# Antibody Fv edits at the strand surface of YqfC

The surface covered by this antibody Fv lay mainly on β-strands of the sporulation protein YqfC from Natroniella, where acidic side chains were interspersed with nonpolar ones. All structures were computed, and the effect of each edit was inferred from those predictions rather than measured.

Target sequence: MGRKEEVKAKITEMFNLPQDVVLNLPRLVLIGNLDLLIENHRGIIYYSPELIKVRIYHGLILIEGSELLIEELDKDTIVINGVLNDFSFKLD

Starting Fv: VH: EVQLLESGGGLVQPGGSLRLSCAASGFTVSKHVMSWVRQAPGKGLEWVSAIYPVGGNTYYADSVKGRFTISRDNSKNTLYLQMNSLRAEDTAVYYCAKKGFPGRGFEFWGQGTLVTVSS VL: DIQMTQSPSSLSASVGDRVTITCRASQSVINRLNWYQQKPGKAPKLLIYAASSLQSGVPSRFSGSGSGTDFTLTISSLQPEDFATYYCQQEVSRIWTFGQGTKVEIK

Folding the sequences together gives this model.
């Protein structure tokens, strides 16, 4: 268990939350309508300049816009740049 | 342990072509924005081109658009710049650069490879 | 395109001097402004990112400030290894542009 997961486990215990909920929540940081950072993703399942679909633990995030680009992609983080019009969750 | 190594520079006549390579180690090229930046002798830095992760979107400076093509080969972890219809003003040292996360700039640069376009 | 204008184009200074270089953008770049150092025959080296954040391994005598359109790089006490050319660069658009450079020379 890494230090990040240890911190999440302690938060789960403090607030009496289900551990799998806390450890698997996506974190979204939006900087204006230009940059969207997504942490704790499960991969990209669709990409176009108008629509990106990102898998998360309990469903999908749909990102709609124009001139959408993926600036960074690693196992924990995706950075999306472009004109972001909408984003929504499609939960399982 | 990030390393970038450019190659393929040389002397070429106007109207000719060259292909530059940038072998990368210590990271996966296809997961980051990669860029070419050039510097003519005695001049400043000029951004040339970039390629984005996923989808392979590319952007070019106006001075090279239509003549240069950036690409990558993910199996070789290598970035390329195909330069066609070369002109004297394309004479420069060409650097390969890895961009960091947004707001972090070009964190890693290669040593550069010299392209000379001359009759 | 966003135009980046550095001032001065060159300067002469002595070891120990306080050196200030400015960079002006033609439109707001928020805090997405980077500074690079380049020595002759070498690749550029990132010094400052996000206007004021010091890159790992860069001496604390270097500092950056500003936001929007006006930015400053300061060297608090110039050292012999600091004689170089300095470039600002905006990172807010997809067409990334550099300033023309500022050469810092020995007086």
């Amino acid at each position: 268990m890494g230090r990040k997961e240890e911190v999440k486990a302690k938060i789960t215990e403090m607030f009496n939350l289900p551990q799998d909920v806390v450890l698997n929540l996506p974190r979204l940081v939006l900087i204006g309508n230009l940059d969207l950072l997504i942490e704790n993703h499960r991969g990209i399942i669709y990409y176009s300049p108008e629509l990106i679909k990102v898998r998360i633990y309990h469903g999908l995030i749909l990102i709609e816009g124009s001139e959408l680009l993926i600036e960074e992609l690693d196992k924990d983080t995706i950075v999306i740049n472009g004109v972001l019009n909408d984003f929504s969750f499609k939960l399982d | 342990e990030v390393q970038l190594l450019e190659s393929g520079g040389g002397l070429v006549q106007p109207g000719g072509s060259l292909r530059l390579s940038c072998a990368a180690s210590g990271f996966t090229v296809s997961k980051h924005v990669m860029s070419w930046v050039r510097q003519a002798p005695g001049k400043g830095l000029e951004w040339v081109s970039a390629i984005y992760p996923v989808g392979g979107n590319t952007y070019y400076a106006d001075s090279v658009k239509g003549r240069f093509t950036i690409s990558r080969d993910n199996s070789k972890n290598t970035l390329y710049l195909q330069m066609n219809s070369l002109r004297a003003e394309d004479t420069a040292v060409y650097y390969c650069a890895k961009k960091g996360f947004p707001g972090r700039g070009f964190e890693f640069w290669g040593q550069g490879t010299l392209v000379t376009v001359s009759s | 395109d966003i135009q980046m204008t550095q001032s001065p184009s060159s300067l002469s200074a002595s070891v120990g001097d306080r050196v200030t270089i400015t960079c002006r953008a033609s439109q707001s770049v928020i805090n997405r402004l980077n500074w690079y150092q380049q020595k002759p025959g070498k690749a550029p080296k990132l010094l400052i990112y996000a206007a004021s954040s010091l890159q790992s391994g860069v001496p604390s005598r270097f500092s950056g400030s500003g936001s929007g359109t006006d930015f400053t790089l300061t060297i608090s006490s110039l050292q012999p290894e600091d004689f170089a050319t300095y470039y600002c660069q905006q990172e807010v658009s997809r067409i990334w542009t550099f300033g023309q450079g500022t050469k810092v020379e020995i007086k």

Binder residues carry the prefix H: or L: for the heavy or light chain, numbered sequentially along each, and unprefixed residues belong to the target. Each candidate was compared with the baseline, the best design up to that point.

## CDR-H1 and CDR-H2 along the Leu69–Leu73 strand

There was reason to expect that H:K31S, H:V33P and H:Y52R together weakened binding. In the starting design, H:Lys31 hydrogen-bonded backbone to backbone with Leu73, H:Val33 rested on Glu71, and H:Tyr52 covered Leu69 and Glu71. The candidate had no reliable pose. Losing the aromatic cover on Leu69 or constraining CDR-H1 with proline could have been responsible, but the effects were inseparable.

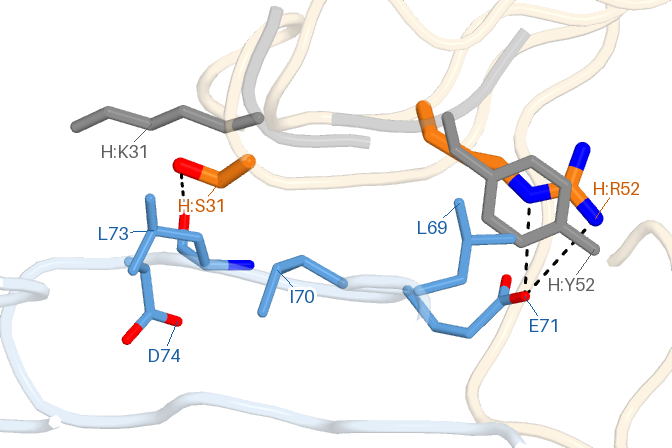
H:K31S and H:Y52R near target Leu69, Glu71 and Leu73, with old side chains in gray, new ones in orange and target residues in blue. In every panel, a dashed line is a polar contact in that particular model; the description keeps to bonds found in a majority of the models.

With H:Y52N, H:V54F and H:N57F in place, predicted binding was weaker than for the baseline. These edits recast CDR-H2, where H:Tyr52 lay on Leu69 and Glu71, H:Val54 met Tyr47 and Ile70, and H:Asn57 hydrogen-bonded to Tyr47. The model could not place this candidate with confidence. Phenylalanine cannot replace asparagine's side-chain hydrogen bond, and the redistributed bulk may have fitted the strand poorly.

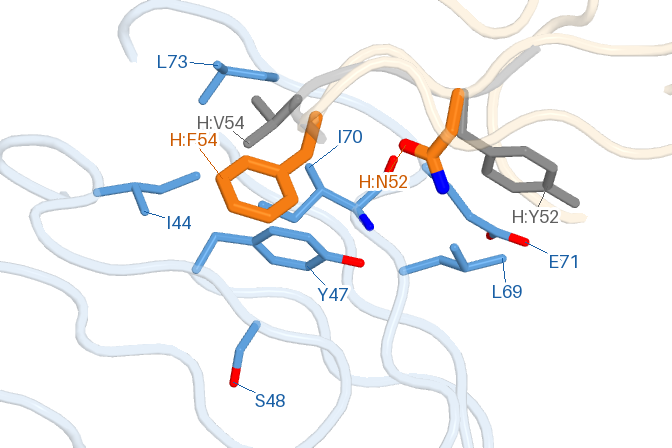
H:V54F and H:Y52N, laid onto the earlier pose, near target Tyr47, Leu69, Ile70 and Glu71.

The predicted effect of H:K31S alone on affinity was beneficial. Serine kept the backbone pairing with Leu73, traded lysine's packing there for a further hydrogen bond to that residue's backbone, and touched Asp74. H:Val33 gained a backbone hydrogen bond with Glu71, and H:Lys99 a salt bridge to it, although hydrogen bonds from H:His32 to Glu72 and from L:Arg94 to the Asn81 backbone disappeared. A small hydroxyl side chain apparently let the loop settle against the strand. This candidate became the baseline.

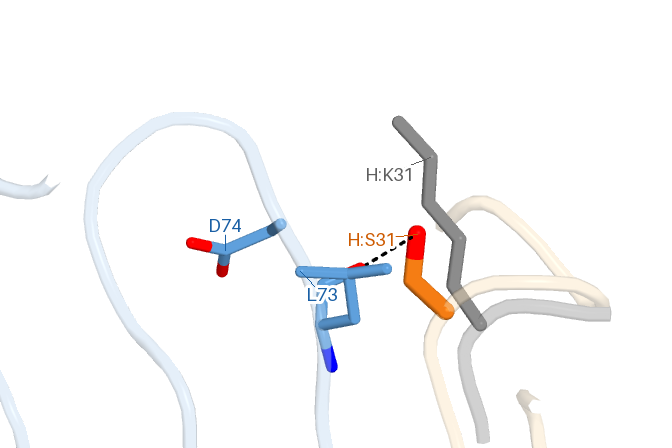
H:K31S beside target Leu73 and Asp74.

H:P53K sharply lowered the computed affinity. The CDR-H2 proline had nestled against Ile70 and Glu71, and the lysine candidate lacked a dependable pose. Although acidic residues were nearby, the site probably needed a compact ring that also held the loop's shape more than it needed a long, flexible cation.

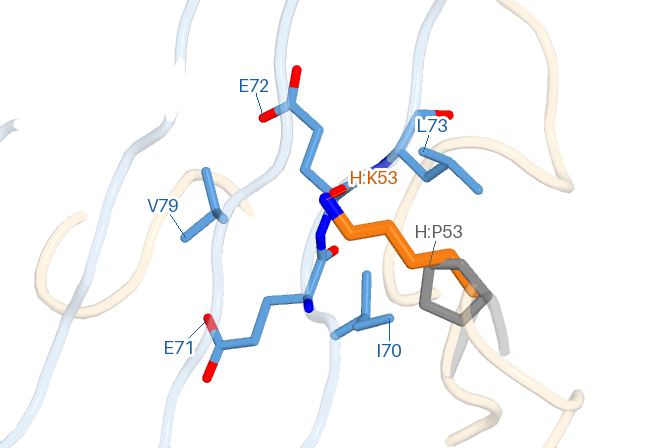
H:P53K, laid onto the earlier pose, near target Ile70, Glu71 and Glu72.

## CDR-H3 and CDR-H1 around Glu71 and Leu73

With H:K99N in place, modelled binding fell. Lysine at the base of CDR-H3 had formed the salt bridge with Glu71, whereas asparagine made no lasting contact with the target. Being shorter and neutral, it presumably could neither reach nor compensate the carboxylate.

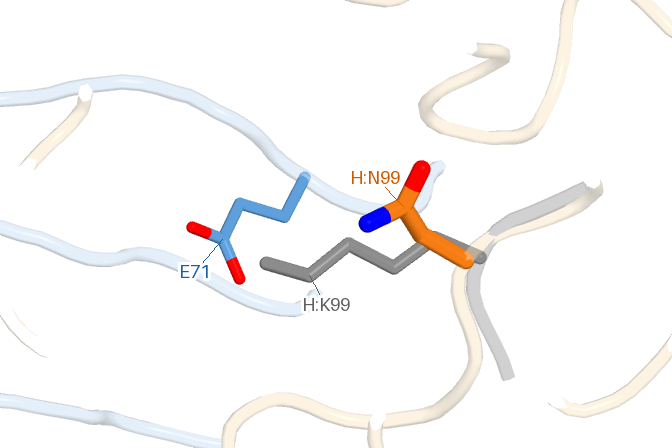
H:K99N and target Glu71.

There was reason to expect much weaker binding from H:S31K, H:G103E and H:R104S combined. The first edit removed the serine that bonded to Leu73, while the others altered CDR-H3 residues with no steady target contact. No trustworthy pose emerged. Glutamate may have been unwelcome near an acidic surface, but its share of the loss was unknown. The baseline still carried only H:K31S.

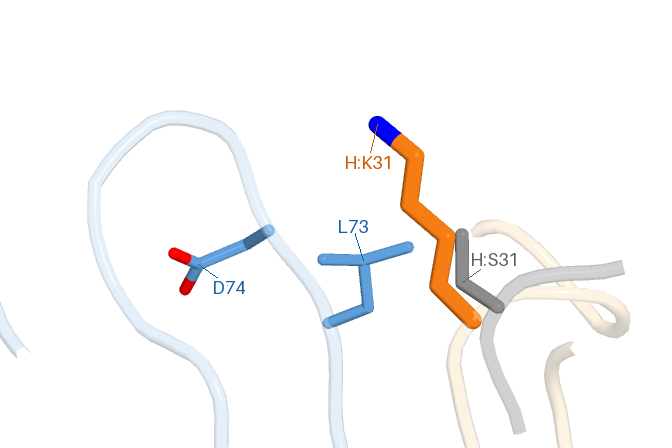
H:S31K beside target Leu73 and Asp74.

## The light-chain loops near Leu34 and Asp35

With L:R32M in place, predicted binding was far weaker than for the baseline. The CDR-L1 arginine had formed a salt bridge with Asp35, and with methionine the complex was no longer confidently placed. Methionine retains much of arginine's length but none of its charge, which suggested that this ion pair anchored the light chain.

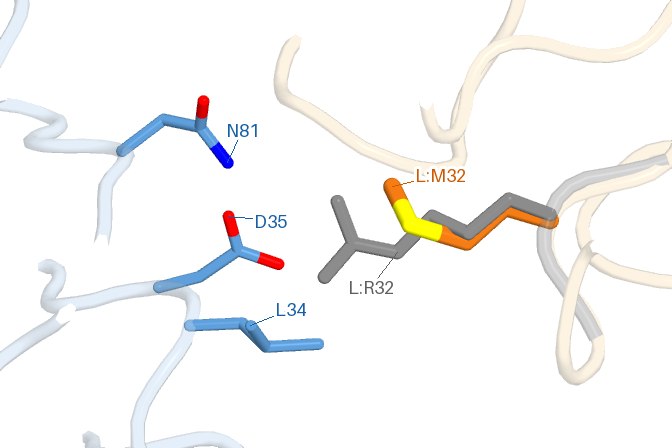
L:R32M, laid onto the earlier pose, near target Leu34, Asp35 and Asn81.

No effect on affinity was expected from L:V92L. Valine at this CDR-L3 position had no persistent contact, and the longer leucine only grazed Leu34, while L:Arg94 regained its hydrogen bond to the Asn81 backbone. Such peripheral changes seemed too small to matter, and the edit was not kept.

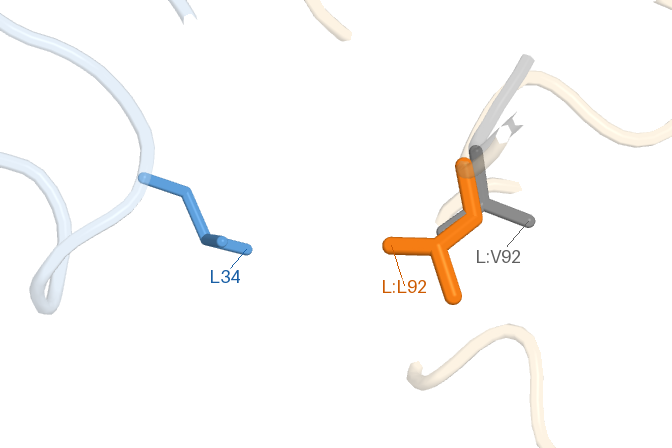
L:V92L beside target Leu34.

## CDR-H1, CDR-H3 and CDR-L3 along the Glu67–Asp74 stretch

H:S31R lowered the predicted affinity. Arginine kept the backbone pairing with Leu73 and leaned on that residue, but lacked serine's additional hydrogen bond and its contact with Asp74. H:Val54 reached Ile44, yet the H:Val33 backbone bond and the H:Lys99 salt bridge to Glu71 were lost. As with the original lysine, a long basic side chain appeared to fit less closely than serine.

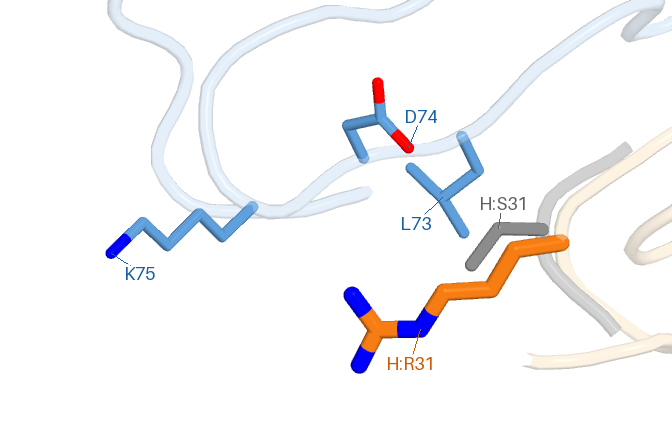
H:S31R near target Leu73, Asp74 and Lys75.

With H:V33N, H:F101K and L:R94Y in place, computed binding fell. H:Asn33 preserved valine's contacts with Glu71, but H:Lys101 lost the phenylalanine's packing on Leu37. L:Tyr94 still lay on Leu69, without arginine's hydrogen bonds to Asn81 and the Glu67 backbone. New packing of H:Lys99 on Glu71 and L:Ile30 on Leu34 evidently did not compensate, though no single edit could be blamed.

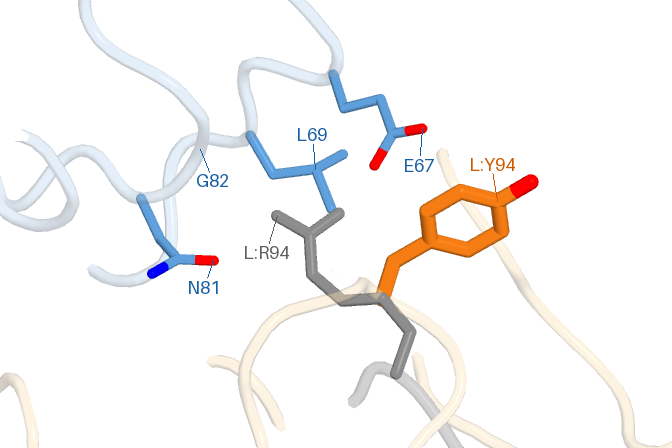
L:R94Y near target Glu67, Leu69 and Asn81.

## CDR-H3 and its neighbors between the helix and the strands

There was reason to expect that H:R104S strengthened binding. Arginine had made no stable contact, and serine merely brushed Arg3 in the target's N-terminal helix. The larger change involved H:Phe101, which gained packing on Arg3, Lys4 and Ile31, while H:Ser31 lost touch with Asp74. Removing a bulky cation may have let CDR-H3 approach the basic helix. The edit joined H:K31S in the baseline.

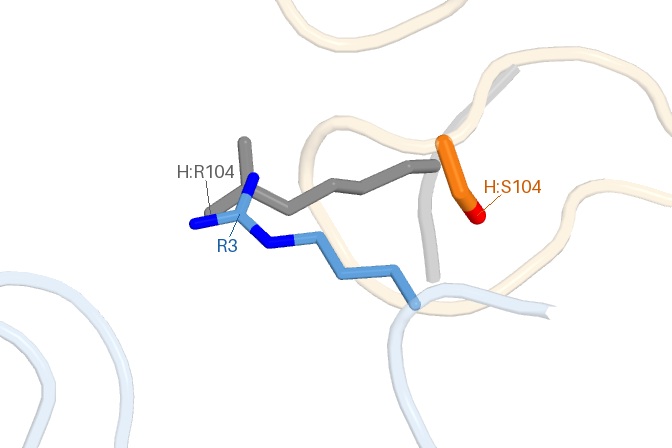
H:R104S beside target Arg3, with the old binder laid onto the new pose.

With H:V33R, H:N57I and L:R32I in place, binding was predicted to be much weaker than for the baseline. The candidate, whose pose was unresolved, put a large residue where H:Val33 fitted against Glu71 and removed the side chains that bonded to Tyr47 and Asp35. L:Arg32 had also been close to the like-charged Arg3, but any relief from that repulsion was apparently outweighed. The result agreed with L:R32M without isolating that position.

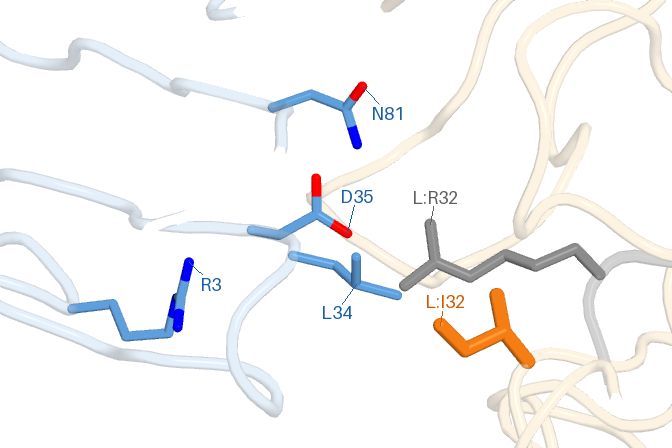
L:R32I near target Arg3, Leu34 and Asp35.

The expected effect of H:P102L, H:G103L and L:E91S on affinity was beneficial. H:Pro102 had contacted Asp35, Glu71 and Val79 and hydrogen-bonded through its backbone to Arg3, which H:Gly103 scarcely touched. Both leucines instead settled on Ile31, with H:Leu103 also meeting Asp35. H:Phe101 left Arg3 and Ile31, and L:Arg32 no longer sat close to Arg3. Neither residue at L:91 held a target contact. Better nonpolar cover of Ile31 was a plausible explanation, but the credit belonged to the set, and all three edits entered the baseline.

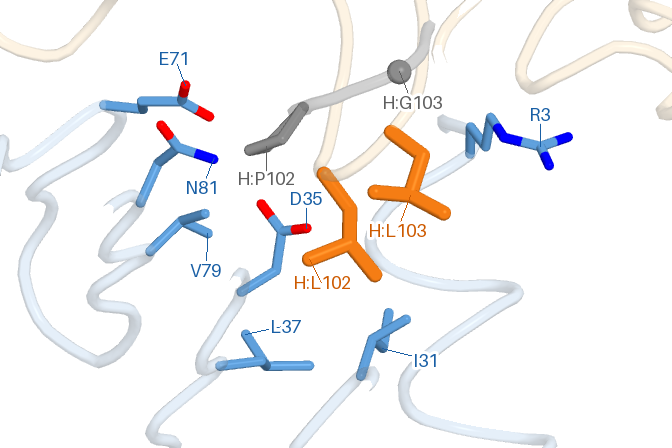
H:P102L and H:G103L near target Arg3, Ile31, Asp35 and Val79.

## The heavy-chain loops across Tyr47 and the Leu69–Leu73 strand

H:S31K reduced the modelled affinity of this baseline. Lysine kept the backbone pairing and lay against Leu73 and Asp74, but gave up serine's extra hydrogen bond to the Leu73 backbone. Added packing again seemed a poor exchange for that short polar contact.

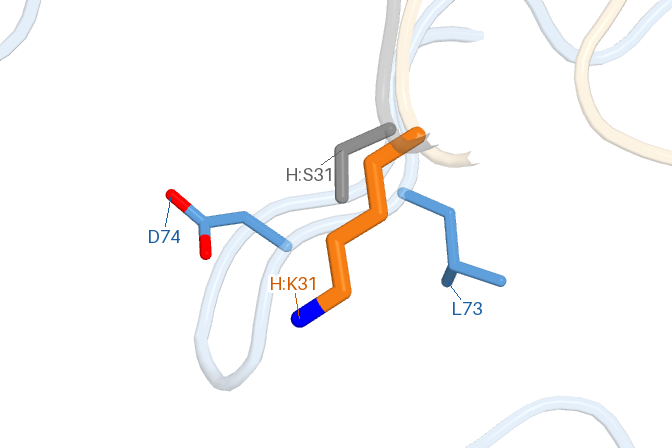
H:S31K beside target Leu73 and Asp74.

With H:K99N in this background, predicted binding fell steeply. Lysine had both packed against Glu71 and paired with its charge, and asparagine did neither. H:Leu102 and H:Leu103 also left Ile31, for Val79 and Glu71 respectively. The salt bridge may therefore have helped to position the whole CDR-H3 tip.

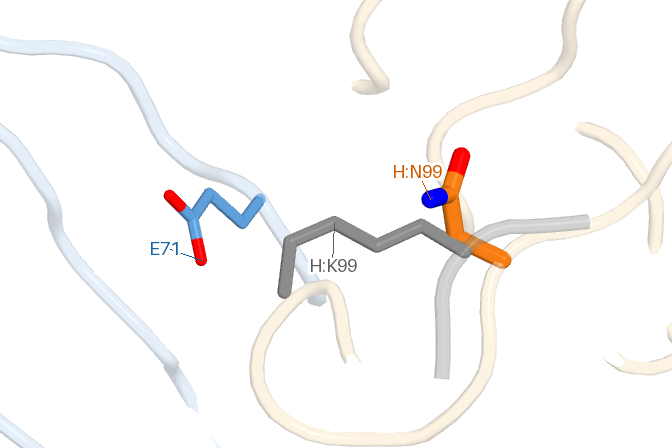
H:K99N and target Glu71.

There was reason to expect far weaker binding with H:N57P, H:S104R and H:E107D. Proline remained on Leu69 but lost asparagine's hydrogen bond to Tyr47. H:Arg104, like the serine it replaced, had no steady contact, and H:Asp107 lost glutamate's marginal touch on Arg3, while H:Leu102 gained Val79. The missing hydrogen bond and the restored arginine were both plausible costs, though these modest contact changes did not fully explain so large a decline.

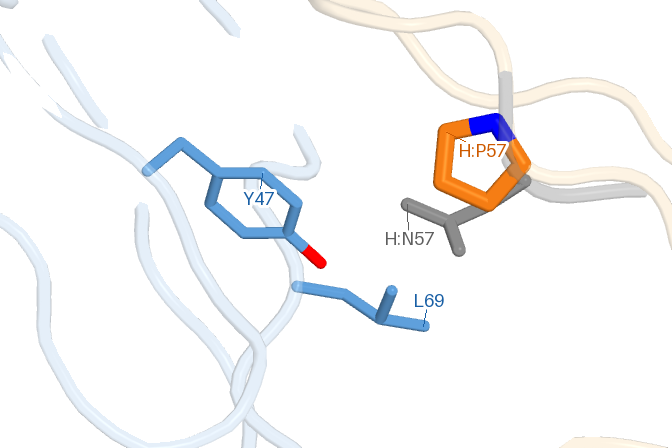
H:N57P near target Tyr47 and Leu69.

## The complete interface

The best design carried H:K31S, H:P102L, H:G103L, H:R104S and L:E91S. Its interface was confidently modelled, and its predicted binding was far stronger than that of the starting Fv.

Final Fv: VH: EVQLLESGGGLVQPGGSLRLSCAASGFTVSSHVMSWVRQAPGKGLEWVSAIYPVGGNTYYADSVKGRFTISRDNSKNTLYLQMNSLRAEDTAVYYCAKKGFLLSGFEFWGQGTLVTVSS VL: DIQMTQSPSSLSASVGDRVTITCRASQSVINRLNWYQQKPGKAPKLLIYAASSLQSGVPSRFSGSGSGTDFTLTISSLQPEDFATYYCQQSVSRIWTFGQGTKVEIK

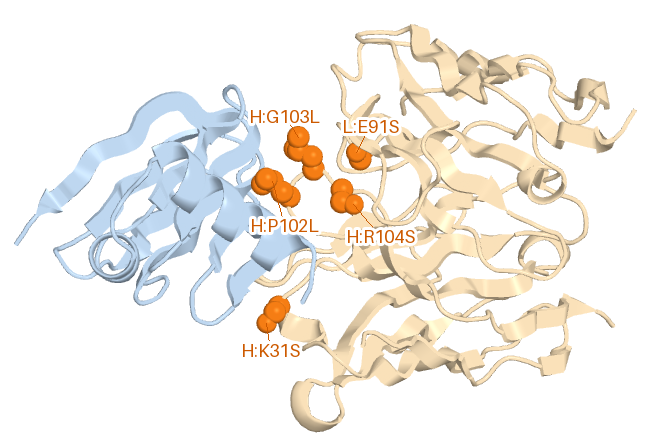
The final complex, with the target in pale blue, the binder in pale orange and side chains that differ from the start as orange spheres.

The predictions favored a binder that followed the Leu69–Leu73 strand closely, with backbone hydrogen bonds from H:31 and H:33, a small hydroxyl side chain at H:31 and a compact proline at H:53. They also favored long cations placed at specific carboxylates, namely H:Lys99 at Glu71 and L:Arg32 at Asp35.

Support for other positions came only from combined edits and the modelled contacts. It pointed to an aromatic H:Tyr52 over Leu69, hydrogen bonds from H:Asn57 to Tyr47 and from L:Arg94 to Glu67 and Asn81, and a nonpolar CDR-H3 tip, with H:Phe101 on Lys4, Val7, Leu37 and Val79 and leucines at H:102 and H:103 on Ile31.

The predictions disfavored neutralizing either salt bridge, and equally disfavored long basic side chains at H:31, at H:53, or at H:104 beside the basic helix. Positive charge appeared most useful where it had a defined acidic partner.